Reshaping a minibinder against a NuiA-like protein

A glutamate marks one end of an otherwise largely uncharged helical surface on the target, a sugar-non-specific nuclease inhibitor NuiA-like protein from Cyanobacteriota. That surface, a nearby strand and the N-terminus form the binding site.

Target sequence: MELQPEHYELAIALSAIEGAMAGLWYPSESDALVSLVIYADPLPDTEALAHKLGAGEEHLEIRPAETFFRPVLNNPYWASEQGGHLAQKFANLRDVLETHLEDIHSIRVGVVNVTVYLLGRHSSGCFLGACTHVVET

Starting minibinder, 88 residues: MSLDFLNLEKIREKAREWIEENYPEYASSKGKLTYGVAVPISDNTVLHYARAEYDGEKMLFIFLIEYDKDDPENGEYKIIGSGPIELQ

Here is the predicted structure of the unmutated complex.
């Protein structure tokens, strides 16, 4: 009864990503937690994934990954001790995601109560990444 | 619903039993055990892991668990693959 290399590789990626986001929250009007999401369905690309995630919603948008990070990484408050070094934590999350995933994109679903995904493809074929929620009035 | 068809309590129970049997120090009061996600990798198999720490040593315990595809909520869960990997 032995695990194969692909099982180790996927578990290592999931554990690293989950660890990088543990207790992390996304600065917005709502300050929602960042959580791990996984989609093991055989989807061909990010567009197919986004359409699945956006099914039944009025608004669906795919953005470059940097648009997820920019509000935190580019605000000096979040790099400071008073900001809890949140910028460094998000920079680490970005680095971990880039180590394990390809074609990382941000996917936004909804209006006012927006679900924000940050997802890339792992070599196993799964899409992995982060999910949070923002309120935009 | 669609992602919650697996019985996570049974999956974690099987993982805990294996860790208690094979690496009891990590399941002890001096250890720290954090269960990760469970990912269906086929129609009858889930990948699961637990992060563990004991005396400064960090481990990732990885499990391949077979379940009854016709009754994933109430059926039997069985470890068909398991192993550790040392972190760092």
């Amino acid at each position: 009864m032995e695990l194969q290399p692909e099982h180790y590789e996927l578990a290592i990626a999931l554990s690293a990503i989950e660890g990088a986001m543990a207790g992390l929250w996304y600065p917005s009007e709502s300050d929602a937690l960042v959580s791990l999401v996984i989609y093991a369905d055989p989807l061909p690309d990010t567009e197919a994934l986004a359409h699945k995630l956006g099914a039944g919603e009025e608004h669906l948008e795919i953005r470059p990954a940097e648009t997820f990070f920019r509000p935190v990484l580019n605000n000096p408050y979040w790099a400071s001790e008073q900001g809890g070094h949140l910028a460094q934590k998000f920079a680490n999350l970005r680095d971990v995601l880039e180590t394990h995933l390809e074609d990382i994109h941000s996917i936004r679903v909804g209006v006012v109560n927006v679900t924000v995904y940050l997802l890339g493809r792992h070599s196993s074929g799964c899409f992995l990444g982060a999910c949070t929620h923002v309120v935009e009035t | 619903m669609s992602l919650d068809f697996l019985n996570l309590e049974k999956i974690r129970e099987k993982a805990r039993e294996w860790i208690e049997e094979n690496y009891p120090e990590y399941a002890s009061s001096k250890g720290k055990l954090t269960y990760g996600v469970a990912v269906p990798i086929s129609d009858n198999t889930v990948l699961h892991y637990a992060r563990a720490e004991y005396d400064g040593e960090k481990m990732l315990f990885i499990f391949l668990i077979e379940y009854d595809k016709d009754d994933p909520e109430n059926g039997e869960y069985k470890i068909i693959g398991s192993g550790p990997i040392e972190l760092q």

All structures and binding outcomes here were computed, not measured. At the start, the binder laid strand residues L47, Y49, R51, L60, I62, L64 and I85 against the target helix, while its V37 and V39 met the target strand. Each variant was built on the best design so far, called the parent, and compared with it.

The P84Q variant, modelled with the target, seemed a stronger binder and became the parent. Both proline and glutamine, on the binder's fourth strand, only grazed target Y8, and binder Y49 lost a hydrogen bond to the backbone of target L14. These contacts do not explain the gain.

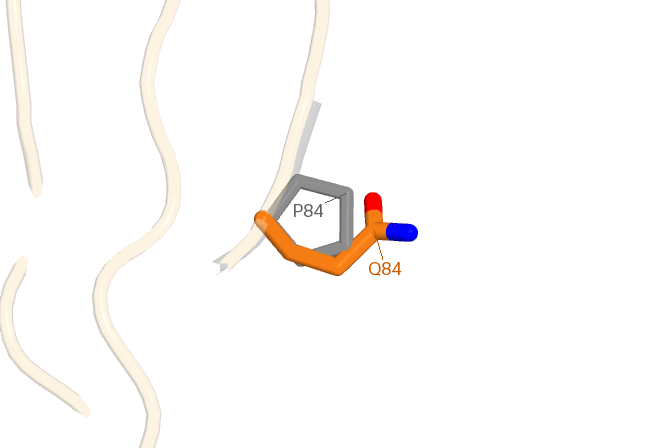
P84Q, with the old side chain gray and the new one orange; target residues, blue in other close-ups, are too distant to draw. Throughout, dashed lines are the polar contacts of just the one model drawn; a bond that most other predictions lack is treated as absent in the text.

In simulations, the variant carrying G36P and Y49Q was predicted to bind less favorably than the parent. The loop proline gained contact with target E18. On the second strand, however, tyrosine had covered target A11, L14 and S15 and hydrogen-bonded to E18, whereas glutamine reached only A11, bonding to its backbone. Losing the broad ring may have hurt, though neither mutation was tested alone.

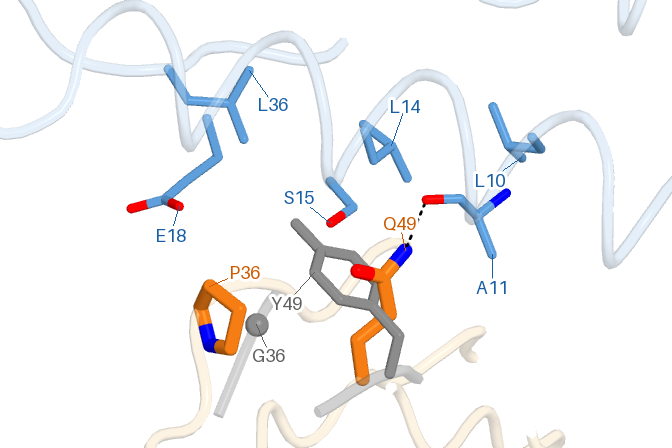
Y49Q and G36P beside target A11, L14, S15 and E18.

The modelled complex suggested that G81L left binding essentially unchanged. Glycine on the fourth strand had hardly reached target M1 and L3, while leucine rested against both and E2. The added contact brought no clear benefit, and the parent stayed.

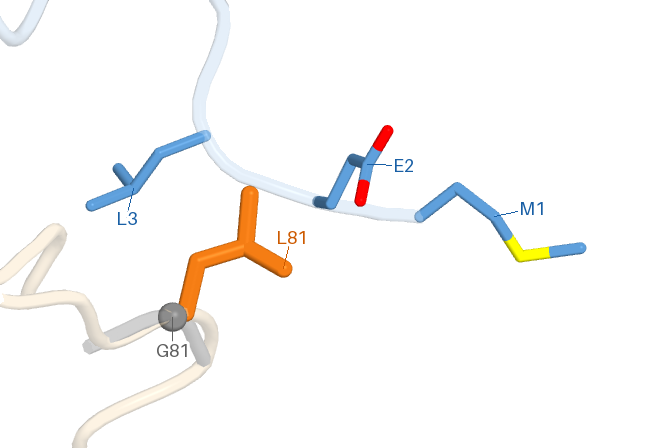
G81L with target M1, E2 and L3.

Combining L3F with G81A gave a seemingly stronger binder in the modelled complex, and both mutations were kept. In the binder's opening loop, phenylalanine reached target I38 where leucine had made no lasting contact. Alanine settled against target M1, E2 and L3, and binder I80 gained contact with M1. Extra nonpolar contact at either edge of the site could account for the improvement.

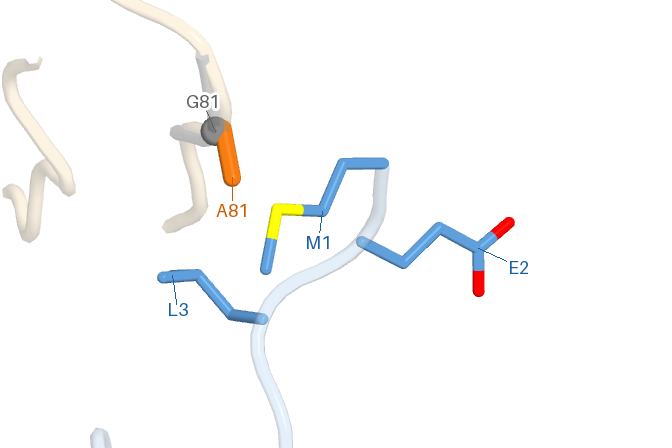
G81A with target M1, E2 and L3.

The variant with Y49A, L60K, L64I and A81D was predicted to bind far less favorably than the parent. Alanine gave up nearly all of the tyrosine's helix contacts. Lysine, on the third strand, hydrogen-bonded to target S15 but abandoned A11 and I12, and aspartate held only target L3. Isoleucine preserved the contacts of position 64. Removing a ring and placing charges against nonpolar surface probably contributed to the loss.

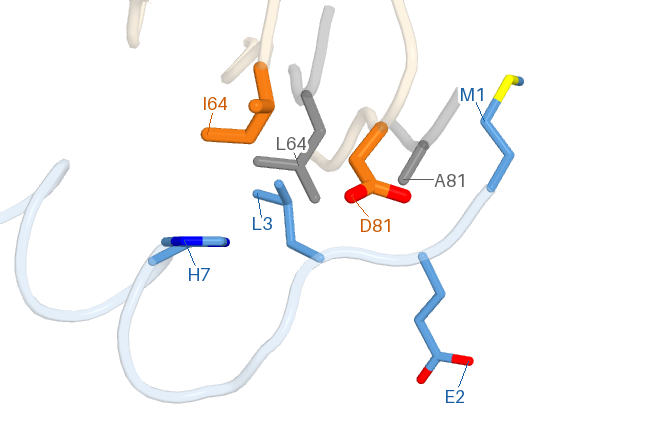
A81D and L64I near target M1, E2, L3 and H7.

Modelling predicted that G83V greatly loosened binding. This fourth-strand glycine had lain just within reach of target L3 and Y8, and with valine the binder could not be placed reliably. There may be no room here for a branched side chain.

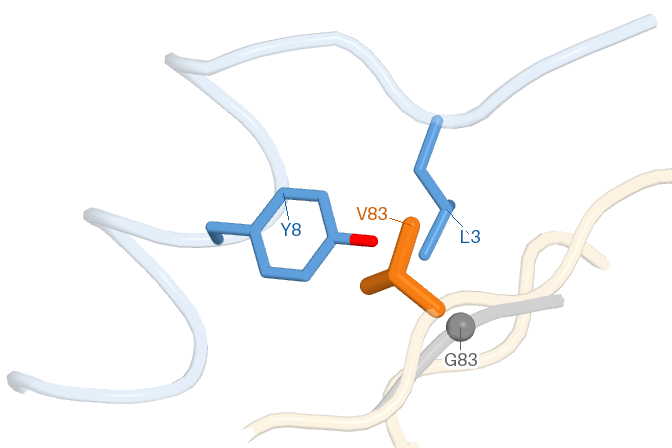
G83V laid onto the parent's pose, with target L3 and Y8.

Modelled with the target, the variant combining F3L, I62A, L64F and A81G appeared a much weaker binder. The reversions at positions 3 and 81 surrendered packing against target I38 and the N-terminus. On the third strand, alanine at 62 kept target Y8 but lost L3 and A11, possibly leaving a hollow. Phenylalanine at 64 added target M1, and binder I80 formed a backbone hydrogen bond with that residue, but these gains evidently did not compensate.

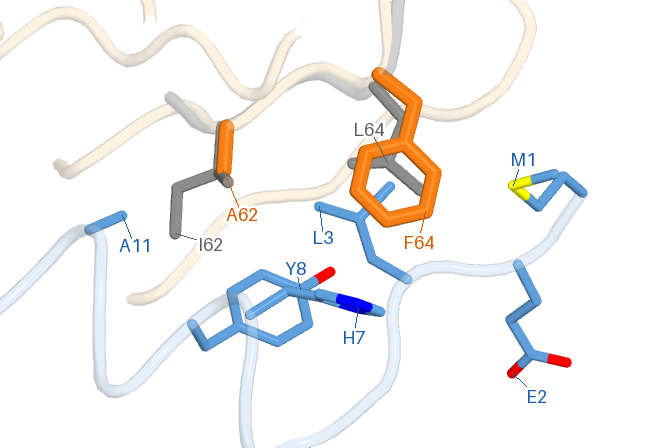
L64F and I62A among target M1, L3, H7, Y8 and A11.

In simulations, I85V was predicted to bind about as favorably as the parent and was not kept. Isoleucine on the fourth strand had brushed target I12, while valine leaned on Y8. Either branched, nonpolar side chain seemed acceptable there.

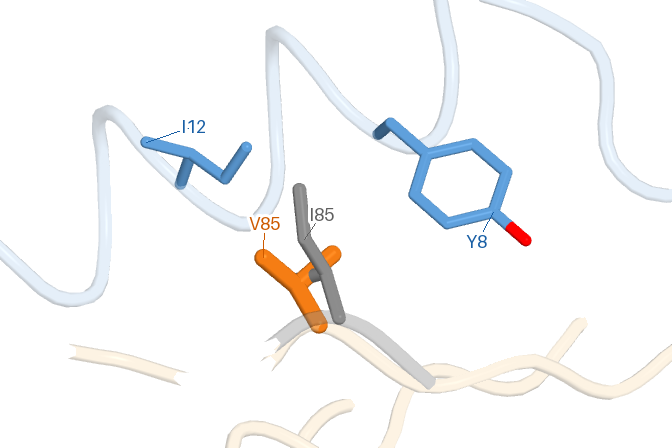
I85V with target Y8 and I12.

The modelled complex indicated that S2P made no real difference to binding, so the parent stayed. Neither serine nor proline held a steady target contact from the binder's opening loop.

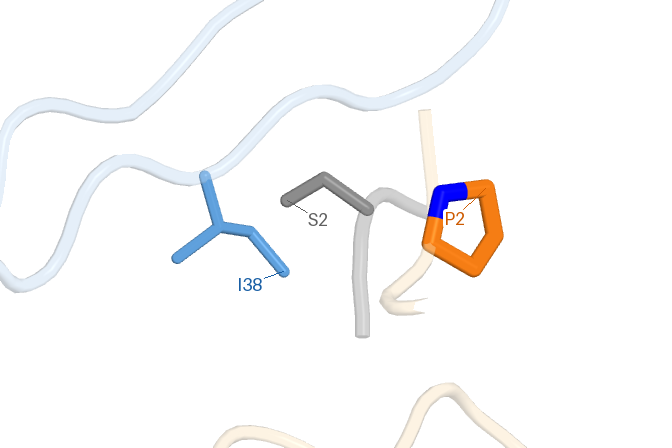
S2P with target I38.

The K78E variant seemed no different as a binder when modelled, and was set aside. It reversed a charge on the fourth strand, but neither side chain engaged the target consistently, which probably explains the indifference.

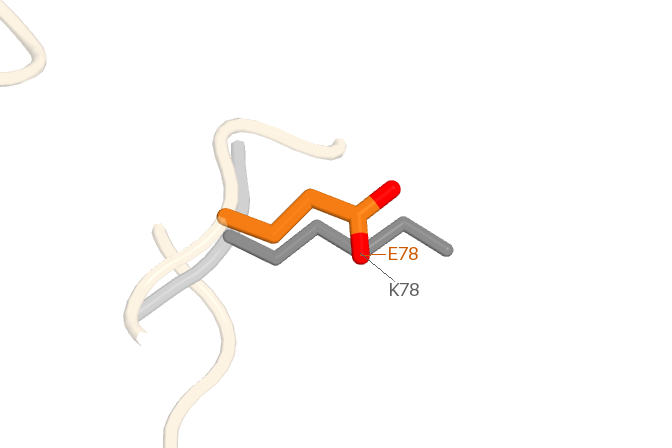
K78E, with no target residue near enough to draw.

With Y49D, F63I, I80W and I85V together, computed binding was far less favorable. No reliable pose emerged, so the new contacts are unknown. In the parent, Y49 had spanned the target helix, I80 had met target M1, and F63 and I85 had been marginal. Aspartate at 49 might repel target E18, and tryptophan might crowd M1. Only I85V had been tried alone, with little effect.

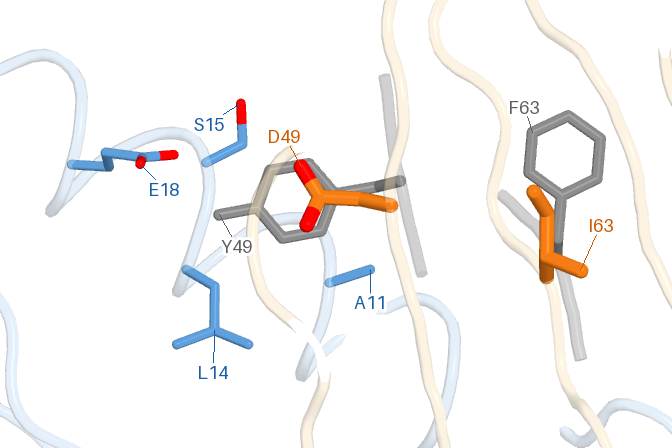
Y49D and F63I with target A11, L14, S15 and E18.

The modelled complex suggested that I80V with S82A neither tightened nor loosened binding, and the pair was dropped. Valine still met target M1, and alanine, like serine, only skimmed target L3. These modest fourth-strand changes preserved the existing contacts.

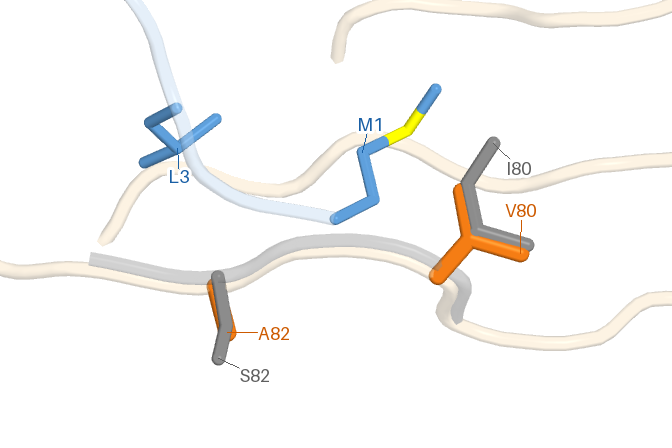
I80V and S82A near target M1 and L3.

The variant with F3L, V37S, L60I and F63Y, modelled with the target, seemed a weaker binder, and the parent stayed. Leucine at 3 again failed to hold target I38. The loop valine at 37 had rested on target L36 and I38, which the smaller, polar serine scarcely reached. Isoleucine at 60 kept target I12 but lost A11 and S15, while position 63 remained marginal with either ring. Thinner nonpolar contact with both the target strand and the helix is a likely cause, though no single mutation can be blamed.

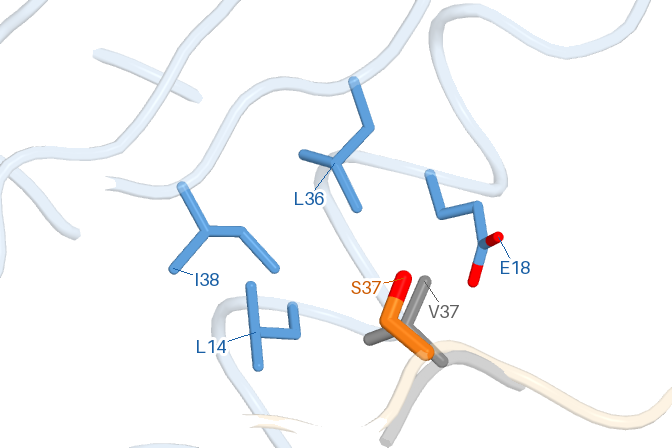
V37S with target L14, E18, L36 and I38.

In simulations, the variant carrying Y49F, L60M, A81P and G83A was predicted to bind far less favorably than the parent. Phenylalanine kept the tyrosine's packing but, lacking a hydroxyl, lost the hydrogen bond to target E18, and binder R51 lost its salt bridge to that glutamate. Methionine let go of target S15, proline retained only target E2, and alanine at 83 pressed against target Y8. Lost polar bonds, a strand disturbed by proline and crowding at 83 are all plausible causes.

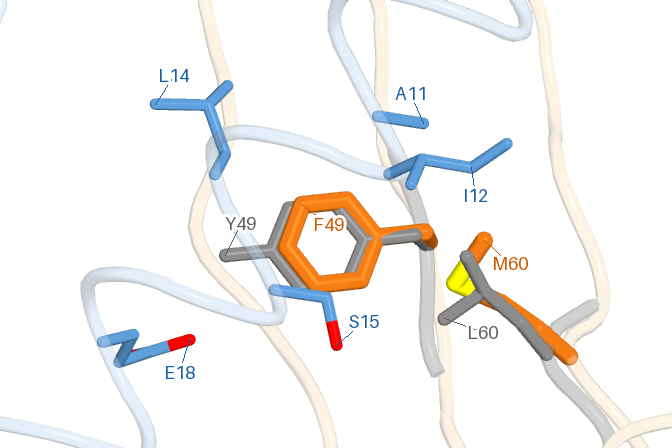
Y49F and L60M with target A11, I12, L14, S15 and E18.

The modelled complex suggested that S2P, T45I, R51P and I62V together tightened binding, and this variant became the parent. Proline at 2, which had done little alone, now lay against target I38. On the second strand, isoleucine at 45 just reached target M1, and proline at 51 gave up the arginine's salt bridge to target E18. Valine at 62 kept the isoleucine's contacts with target L3, Y8 and A11. Elsewhere, binder F3, L64 and I85 gained contact with target A40, M1 and Y8 respectively, while binder V37 lost target I38. The binder may have settled into a better overall fit, but the gain cannot be assigned to any one mutation.

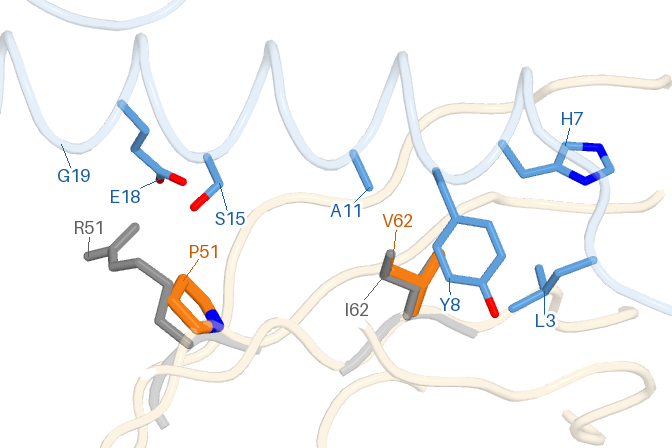
I62V and R51P with target L3, Y8, A11, S15 and E18.

Modelled with the target, the variant with P2Q, F3Y, K32T and L87Q seemed no different as a binder and was not kept. All four mutations lay in binder loops. Glutamine at 2 traded target I38 for target V37, while tyrosine at 3 kept I38 and hydrogen-bonded to the backbone of target A40. Position 32 still made no lasting contact, and glutamine at 87 only brushed target I12. Keeping an aromatic ring on I38 may be why so little changed.

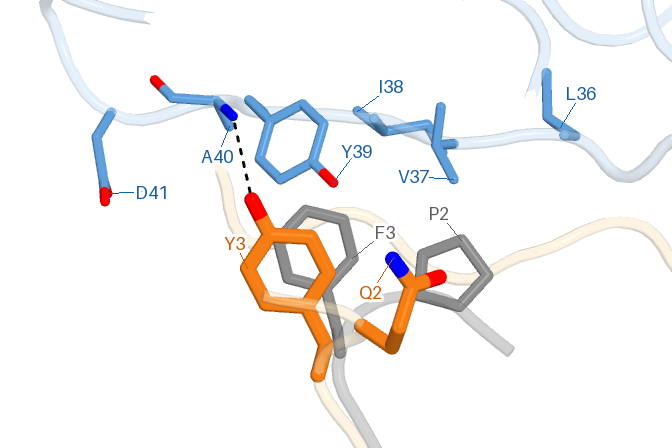
F3Y and P2Q with target V37, I38 and A40.

The best design overall carried S2P, L3F, T45I, R51P, I62V, G81A and P84Q. It was predicted to bind far better than the starting minibinder, and its interface was modelled with confidence.

Final sequence: MPFDFLNLEKIREKAREWIEENYPEYASSKGKLTYGVAVPISDNIVLHYAPAEYDGEKMLFVFLIEYDKDDPENGEYKIIASGQIELQ

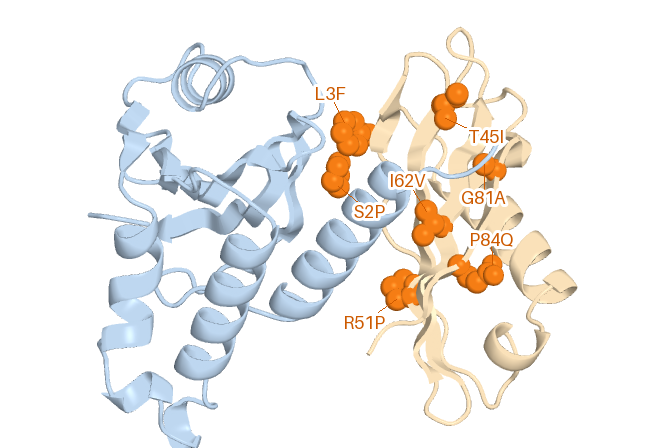
The final complex, with the target pale blue, the binder pale orange and the side chains that differ from the start shown as orange spheres.

The predictions favor a mostly nonpolar sheet laid along the target helix. Binder L47, L60, V62, L64 and I85 carried that contact, covering target H7, Y8, L10, A11 and I12 with medium-sized aliphatic side chains. At binder position 49 they favor tyrosine, whose ring spanned target A11, L14 and S15 while its hydroxyl reached E18. Every variant that replaced it fared worse, although each had other mutations too. The salt bridge from binder position 51 to that glutamate appeared dispensable.

At the edges of the site, the predictions favor an aromatic ring at binder position 3 and valines at 37 and 39 against the target strand, with a nonpolar side chain at 80 and alanine at 81 against the target's N-terminus. They favor leaving binder position 83 as glycine, since valine there was enough to upset the modelled complex. With less certainty, because the mutations came in groups, they argue against charges at binder positions 49, 60 and 81, proline at 81, serine at 37, and trimming position 62 down to alanine.